Reshaping an antibody against a DUF1844 protein

The starting design is an antibody Fv modelled against a largely helical DUF1844 domain-containing protein from a Vulcanimicrobiota bacterium. Changes in binding are judged by a score computed from predicted structures, so neither structures nor outcomes come from the lab.

Target: MPTVDRMLLEIITTLMLSAHAYLGESPERAADPPSAEIAIDVASVAFERVKERLSSDERLALVQMLTDIRLLYVRKRDA

Starting design: VH: QVQLQESGPGLVKPSETLSLTCSISGVSGSPYPYSWIRQSPGKGLEWIGYIFDGEIITYNPSLKSRLTISVDTSKNQFSLKITSVTAADTAVYYCASHEVSVFFPFKYWGQGTPVTVSS VL: EIVLTQSPATLSVSPGGRASLSCRASQSVYNPSSWYQQKPGQAPRLVIYGTSNLATDISPRFSGSRSGTDFNLTISRMQSGDFAVYFCQQNSNFQITFGQGTKLEIK

A model of the two together, with the target as the first chain:
């Protein structure tokens, strides 16, 4: 049985993959920036609650992933 | 434990469509992303795209105008199509599954299927 | 796109020796690397993920490390099964790229 930490890591990762697709990076899905914003917001909150329990490598990777998706969101919003 | 197997024609004519299927077997309790990866002579490994949760697809940007990845959940299969193929698409094609983690390692690989694009 | 450049292209090592393989990213990345071993006629096999974590059933003779944009794979006490091609991988910005490979061959 996975720990809650492992479940939250999976949820955060899943939300980031979904946000990427909502921002028009998936050809089978029309862009949906409001849904991307929700996914990013929830992933951010989940990350803040779990980050002290993650390894340093996991934490750095999630910070980078969140940074990348936030920059993409701003570009798509402002375009 | 997940097992993956590629299938499809080994020879495709230029300008036609390459079509491959990956059959997935074994039990997974998590929604693993699945990828297509190819390896051409002299070019090494090239990621083509993944599908996650049966619906969420991301393609390699350099190829995406020619790519379709799709899933048949009733057969536990996912497929790759590449349109307008050239000799540059000659490669061994793998399907692989990621572990759901921020590192995205390719944990399970199919055996690979060689595809040649030739007249 | 982040390009991964592996060096050397070919490395010759005597059995029992130590191999050190390098993978450099073209720009600053925080994402850890993964490493794969591939023998002729076989699919790649995961050996290291997240920079330094051993994959399942991989000998602790394999180790990984990072310094800035440089990632290293070290194999101590080389055995016959370790002679193969090795690839590094990264996944920054939702894109997956591999290095071109380092061939590790018997000296």
């Amino acid at each position: 049985m996975p720990t809650v930490d492992r479940m939250l890591l999976e949820i955060i990762t899943t939300l980031m993959l979904s946000a990427h697709a909502y921002l028009g990076e998936s050809p089978e899905r029309a862009a949906d920036p409001p849904s991307a914003e929700i996914a990013i917001d929830v992933a951010s909150v989940a990350f803040e609650r779990v980050k002290e329990r993650l390894s340093s490598d996991e934490r750095l990777a999630l910070v980078q992933m969140l940074t990348d998706i936030r920059l993409l969101y701003v570009r798509k919003r402002d375009a | 434990q997940v097992q993956l197997q590629e299938s499809g024609p080994g020879l495709v004519k230029p300008s036609e469509t390459l079509s491959l299927t990956c059959s997935i077997s074994g039990v997974s309790g998590s929604p693993y992303p699945y990828s297509w990866i190819r390896q051409s002579p002299g070019k090494g490994l090239e990621w083509i795209g993944y599908i996650f949760d049966g619906e969420i697809i991301t393609y390699n940007p350099s190829l995406k105008s020619r790519l379709t990845i799709s899933v048949d959940t009733s057969k536990n299969q996912f497929s790759l199509k590449i349109t307008s193929v050239t000799a540059a698409d000659t490669a061994v094609y793998y399907c692989a599954s990621h572990e759901v983690s921020v590192f995205f390692p390719f944990k399970y690989w199919g055996q690979g299927t060689p595809v040649t694009v030739s007249s | 796109e982040i390009v991964l450049t592996q060096s050397p292209a070919t490395l010759s090592v005597s059995p029992g020796g130590r191999a050190s393989l390098s993978c450099r990213a073209s720009q600053s990345v925080y994402n850890p690397s993964s490493w794969y071993q591939q023998k002729p006629g076989q699919a790649p096999r995961l050996v290291i993920y997240g920079t330094s974590n051993l994959a399942t059933d991989i000998s602790p003779r394999f180790s990984g490390s990072r310094s800035g944009t440089d990632f290293n794979l070290t194999i101590s006490r080389m055995q016959s099964g370790d002679f193969a091609v090795y690839f590094c991988q990264q996944n920054s910005n939702f894109q997956i790229t591999f290095g071109q490979g380092t061939k590790l061959e018997i000296k």

Antibody residues are marked VH or VL and numbered sequentially along each chain; unmarked residues belong to the target. CDR-H2 lies against helical T14, L17 and S18 and reaches the loop at S26 to E28. CDR-H3 and CDR-L3 span that helix and a second helical stretch, from D57 to I69, which CDR-L1 also touches. Each candidate is built on and compared with the template, the best design so far.

What happens when VH Y59W and VH F103V are made together? The CDR-H2 tyrosine rests on P27, and the CDR-H3 phenylalanine on D57 and E58. Predicted affinity is far lower, and the model cannot place the antibody reliably. Valine may be too short to replace the ring, but this candidate cannot separate the two substitutions.

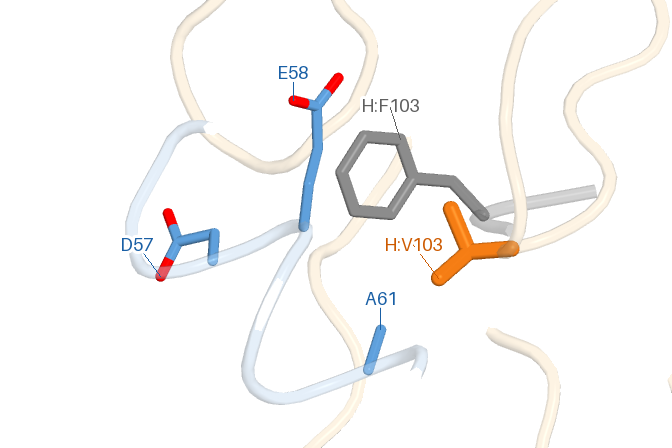
VH F103V near D57, E58 and A61, with the old side chain gray, the new one orange and target residues blue, as in every close-up. Only one of the repeated predictions is pictured each time, with dashes for its possible hydrogen bonds; a bond that most other predictions lack is treated as absent in the text.

How does VH F52Y fare, adding a hydroxyl to a CDR-H2 ring that touches T14 and L17? It is inferior by the score. Tyrosine keeps T14 but leaves L17, and across the interface VL N93 stops packing against D68. The hydroxyl may shift the ring away from its nonpolar partner.

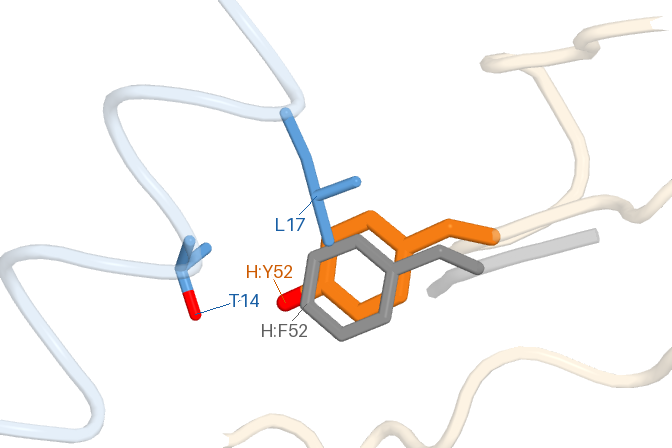
VH F52Y with T14 and L17.

What does VH F104A do in CDR-H3, where phenylalanine lies against T13, L17 and M65? Predicted affinity is much lower, with no dependable binding arrangement. The ring bridges the two helical stretches, and a lone methyl group probably leaves that mostly hydrophobic space empty.

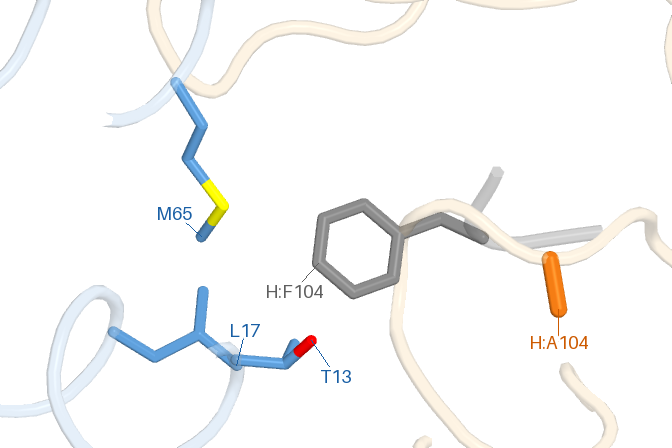
VH F104A with T13, L17 and M65.

What comes of VH S30R, at a CDR-H1 serine with no lasting hold on the target? Predicted affinity is essentially unchanged, so the serine stays. Arginine does form a salt bridge with E10, but the attraction may only repay the cost of shedding water and fixing a flexible side chain.

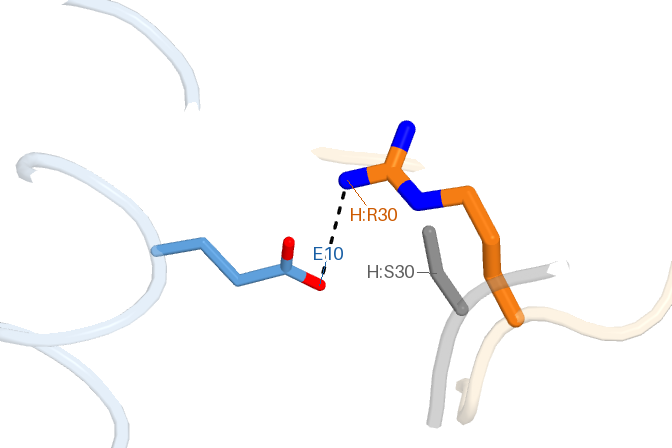
VH S30R with E10.

And VL N93Y? This CDR-L3 asparagine sits against D68 and hydrogen-bonds to it through the backbone. The candidate has lower predicted affinity. Tyrosine still touches D68, but the hydrogen bond goes, as does the contact of VH V102 with L9. The bulkier ring may nudge the loop out of position.

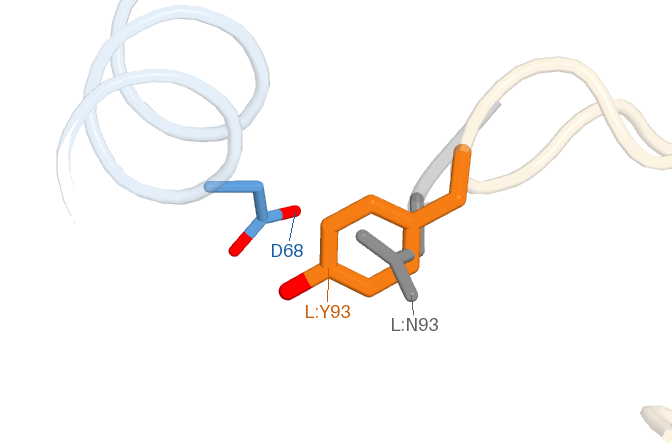
VL N93Y with D68.

What if VH F104T puts threonine in place of the ring that meets T13, L17 and M65? By the score it is far inferior, and again no convincing complex emerges. Together with the alanine result, this suggests that the site needs a large nonpolar side chain.

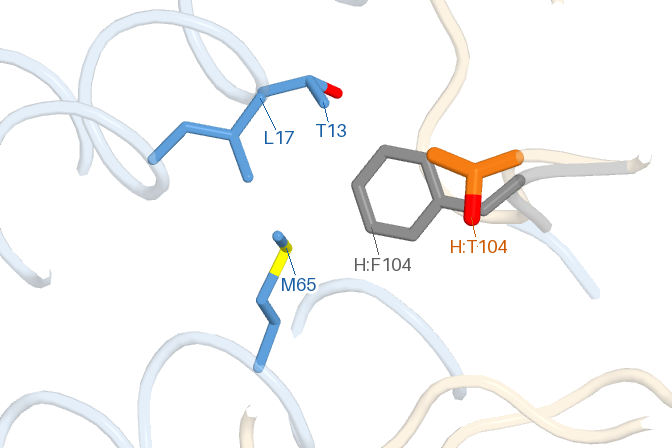
VH F104T overlaid on the template's pose, with T13, L17 and M65.

What is the effect of VL F94M, at a CDR-L3 phenylalanine nestled among M16, L17, H20, M65 and I69? Predicted affinity comes out lower. Methionine keeps all these partners except I69, and neighbouring VL N93 loses its backbone hydrogen bond to D68. Although hydrophobic, a flexible chain probably fills this patch less well than a rigid, flat ring.

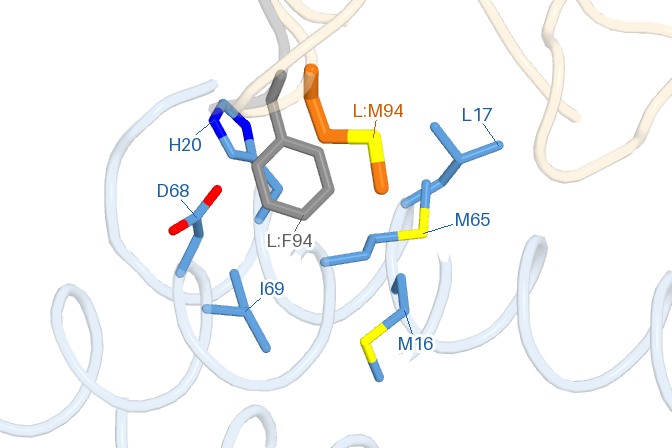
VL F94M with M16, L17, H20, M65, D68 and I69.

How do VH F52L and VH Y59W work as a pair, replacing rings that touch T14 and L17, and P27, respectively? The pair is inferior by the score. Leucine only grazes T14, while tryptophan spreads over E25, S26 and P27. CDR-H2 rearranges: VH I57 trades E28 and its hydrogen bond to S26 for L17 and A21, and VH I56 leaves S18. Either substitution could be responsible. Because this candidate still docks, VH F103V becomes the likelier cause of the first candidate's collapse.

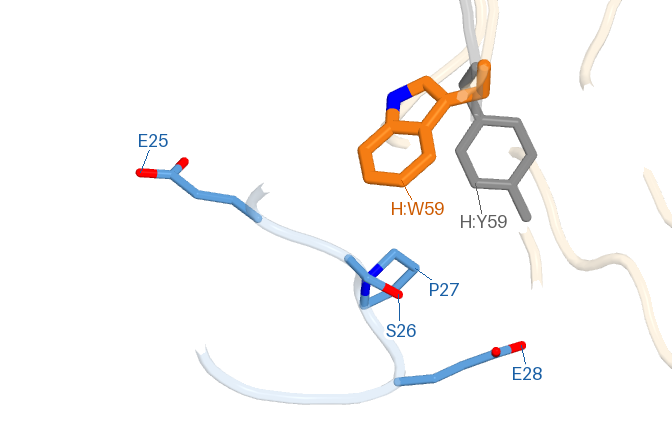
VH Y59W with E25, S26, P27 and E28.

What about VH S30T with VL S92R? The VH serine has no steady partner, and the VL serine, in CDR-L3, just brushes D68. Predicted affinity is higher, and both substitutions enter the template. Threonine stays clear of the target, while arginine forms a salt bridge with D68. VH V102 gains a backbone hydrogen bond to T13 and VL Y30 reaches A61 and M65, although VL N93 loses its hydrogen bond and VL F94 leaves I69. The charge pair is a plausible explanation, but neither substitution is tested alone.

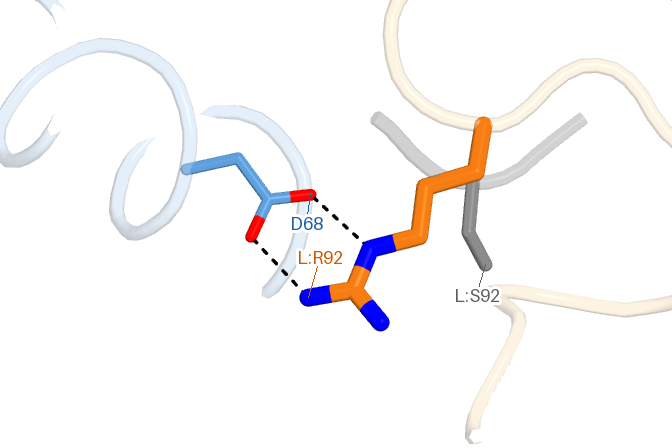
VL S92R with D68.

What follows from VH E55D, which shortens a CDR-H2 glutamate in faint contact with S26 and R29? The candidate is superior by the score and becomes the template. Aspartate makes a salt bridge with R29, packs against E28 and hydrogen-bonds to S26 through the backbone, while VH I56 also meets R29. The charge is the same, so the shorter reach probably lets the two loops fit more closely.

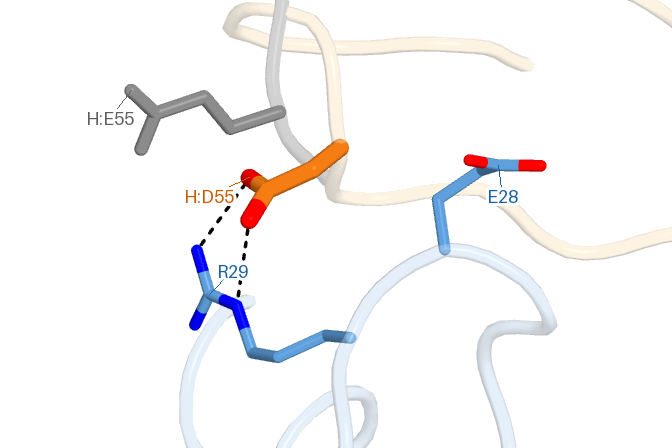
VH E55D with E28 and R29.

Where does VL Y30G lead, removing a CDR-L1 ring that now leans on L60 and Q64? It gives higher predicted affinity and is carried forward. Glycine has no steady contact of its own, but VH T58 now touches and hydrogen-bonds to H20, and VH F103 gains contact with D57. Less bulk, or a freer backbone, may let the whole antibody settle more favorably.

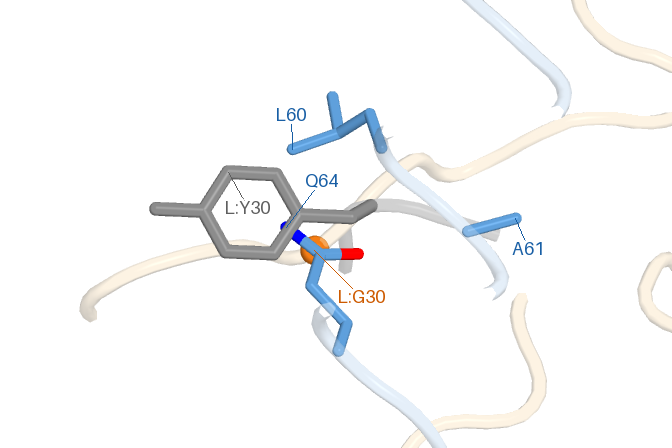
VL Y30G with L60, A61 and Q64.

How does the design respond to VH S101A, at a CDR-H3 serine that only skims T13? Predicted affinity is lower, and the serine is kept. Alanine skims T13 too, while neighbouring VH V102 exchanges M65 for L9. The hydroxyl may help shape the loop, though the contacts do not establish this.

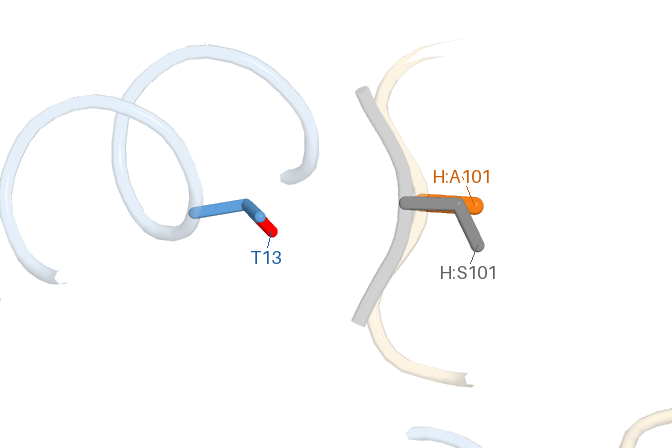
VH S101A with T13.

What does VH F52N bring to the position covering T14 and L17? The result is far inferior by the score. Asparagine scarcely reaches L17, VH D55 loses S26 and E28, and VH T58 loses its hydrogen bond to H20. Like tyrosine and leucine, it gives up firm contact with L17, suggesting that the phenylalanine's fit there steadies the rest of CDR-H2.

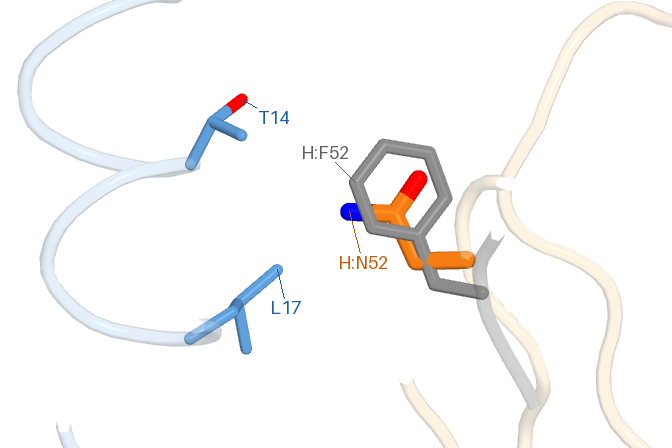
VH F52N with T14 and L17.

What results from combining VH Y34W and VL N31G? The CDR-H1 tyrosine has no stable target contact, and the CDR-L1 asparagine lightly touches L60 and Q64. The combination has lower predicted affinity. Tryptophan finds no partner, glycine just grazes A61 and Q64, VL P32 gains A61, and VH V102 loses M65. These small shifts do not reveal which substitution matters or why.

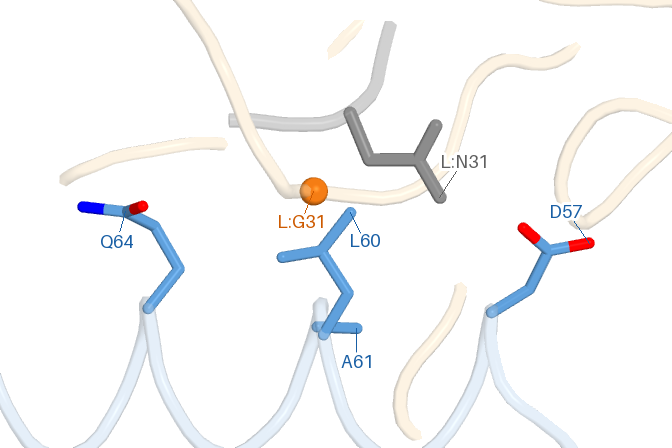
VL N31G with D57, L60, A61 and Q64.

How about VH F103L, where the ring now lies along D57, E58 and A61? Predicted affinity is far lower. Leucine leaves all three and makes only glancing contact with T13 and M65, while VH V102 comes away from A61, L62 and M65. Hydrophobicity alone seems insufficient: the broad ring probably anchors the tip of CDR-H3 for its neighbour as well.

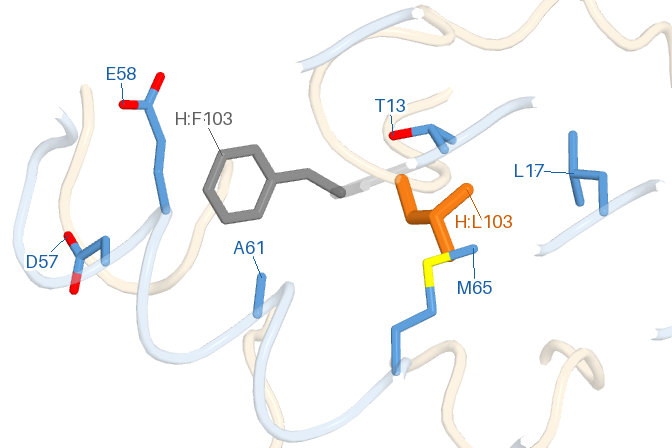
VH F103L with T13, L17, D57, E58, A61 and M65.

What if VH D55E restores glutamate where aspartate engages S26, E28 and R29? It proves inferior by the score, so aspartate stays. Glutamate loses these interactions and only brushes R29. The preference for the shorter acid thus holds with either tyrosine or glycine at VL position 30, pointing again to geometry.

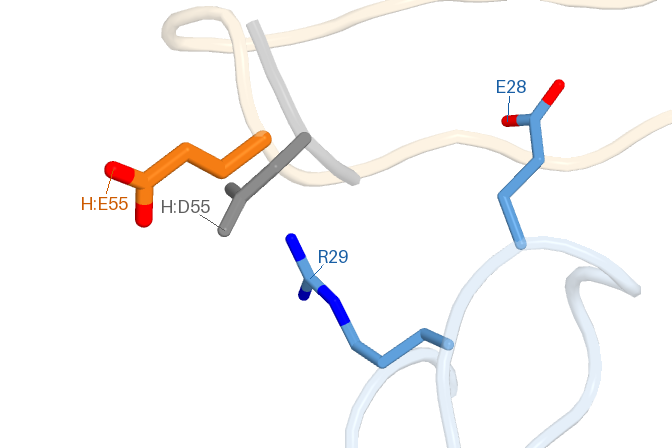
VH D55E with E28 and R29.

And VH F103R, which puts a positive charge in place of the ring on D57, E58 and A61? Predicted affinity is much lower. Arginine packs against E58 and forms a salt bridge with it, but abandons D57 and A61. VH T58 also loses its hydrogen bond to H20, and VH V100 leaves E10. As with leucine, the missing flat surface is the likely problem, and a charge pair does not make up for it.

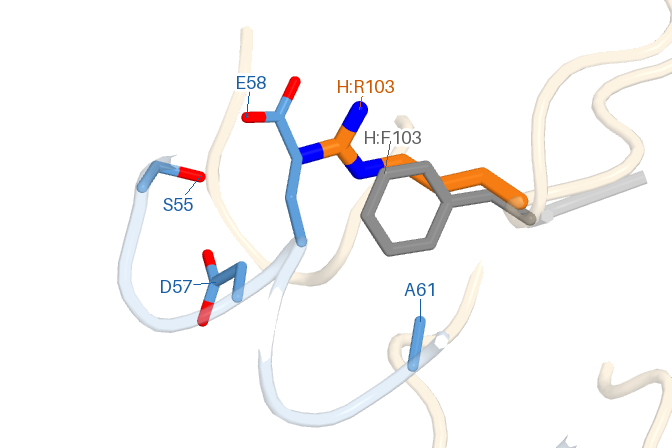
VH F103R with S55, D57, E58 and A61.

The best design overall carries VH S30T, VH E55D, VL Y30G and VL S92R. Its predicted affinity is far higher than that of the starting design, and its interface is modelled with confidence.

Final design: VH: QVQLQESGPGLVKPSETLSLTCSISGVSGTPYPYSWIRQSPGKGLEWIGYIFDGDIITYNPSLKSRLTISVDTSKNQFSLKITSVTAADTAVYYCASHEVSVFFPFKYWGQGTPVTVSS VL: EIVLTQSPATLSVSPGGRASLSCRASQSVGNPSSWYQQKPGQAPRLVIYGTSNLATDISPRFSGSRSGTDFNLTISRMQSGDFAVYFCQQNRNFQITFGQGTKLEIK

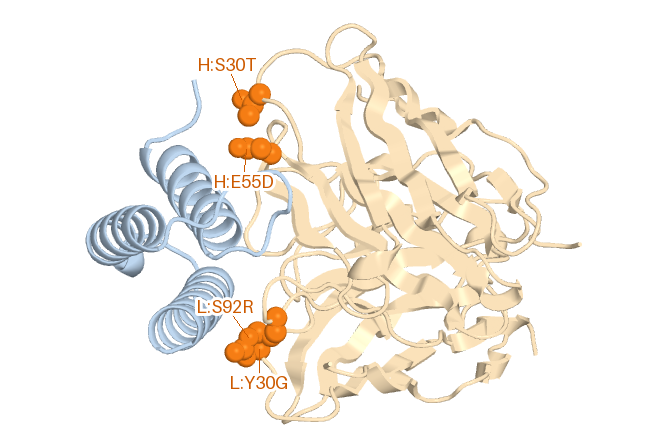
The whole final complex, with the target pale blue, the antibody pale orange and side chains that differ from the start as orange spheres.

What, then, does this target want from a binder? The predictions favor a core of phenylalanines: VH F52 on T14 and L17, VH F104 on L17, VH F103 along D57, E58 and A61, and VL F94 among M16, L17, H20, M65 and I69. Nonpolar VH V102 supports them against A61, L62 and M65, with serine preferred over alanine beside it at VH position 101.

Around that core, the predictions favor well-placed polar groups: a short acid, VH D55, facing R29, and a positive VL R92 facing D68, though the latter is tested only in a pair. Hydrogen bonds complete the rim, from VH I57 to S26, VH T58 to H20, VL V29 to Q64 and VL N93 to D68. At VL position 30, glycine is preferred to tyrosine.

The predictions argue against shrinking the core rings, making them polar or adding bulk at VL N93. Nor do they reward every new salt bridge: the one to E10 leaves predicted affinity about level, and the one to E58 comes at the expense of a ring that appears to matter far more.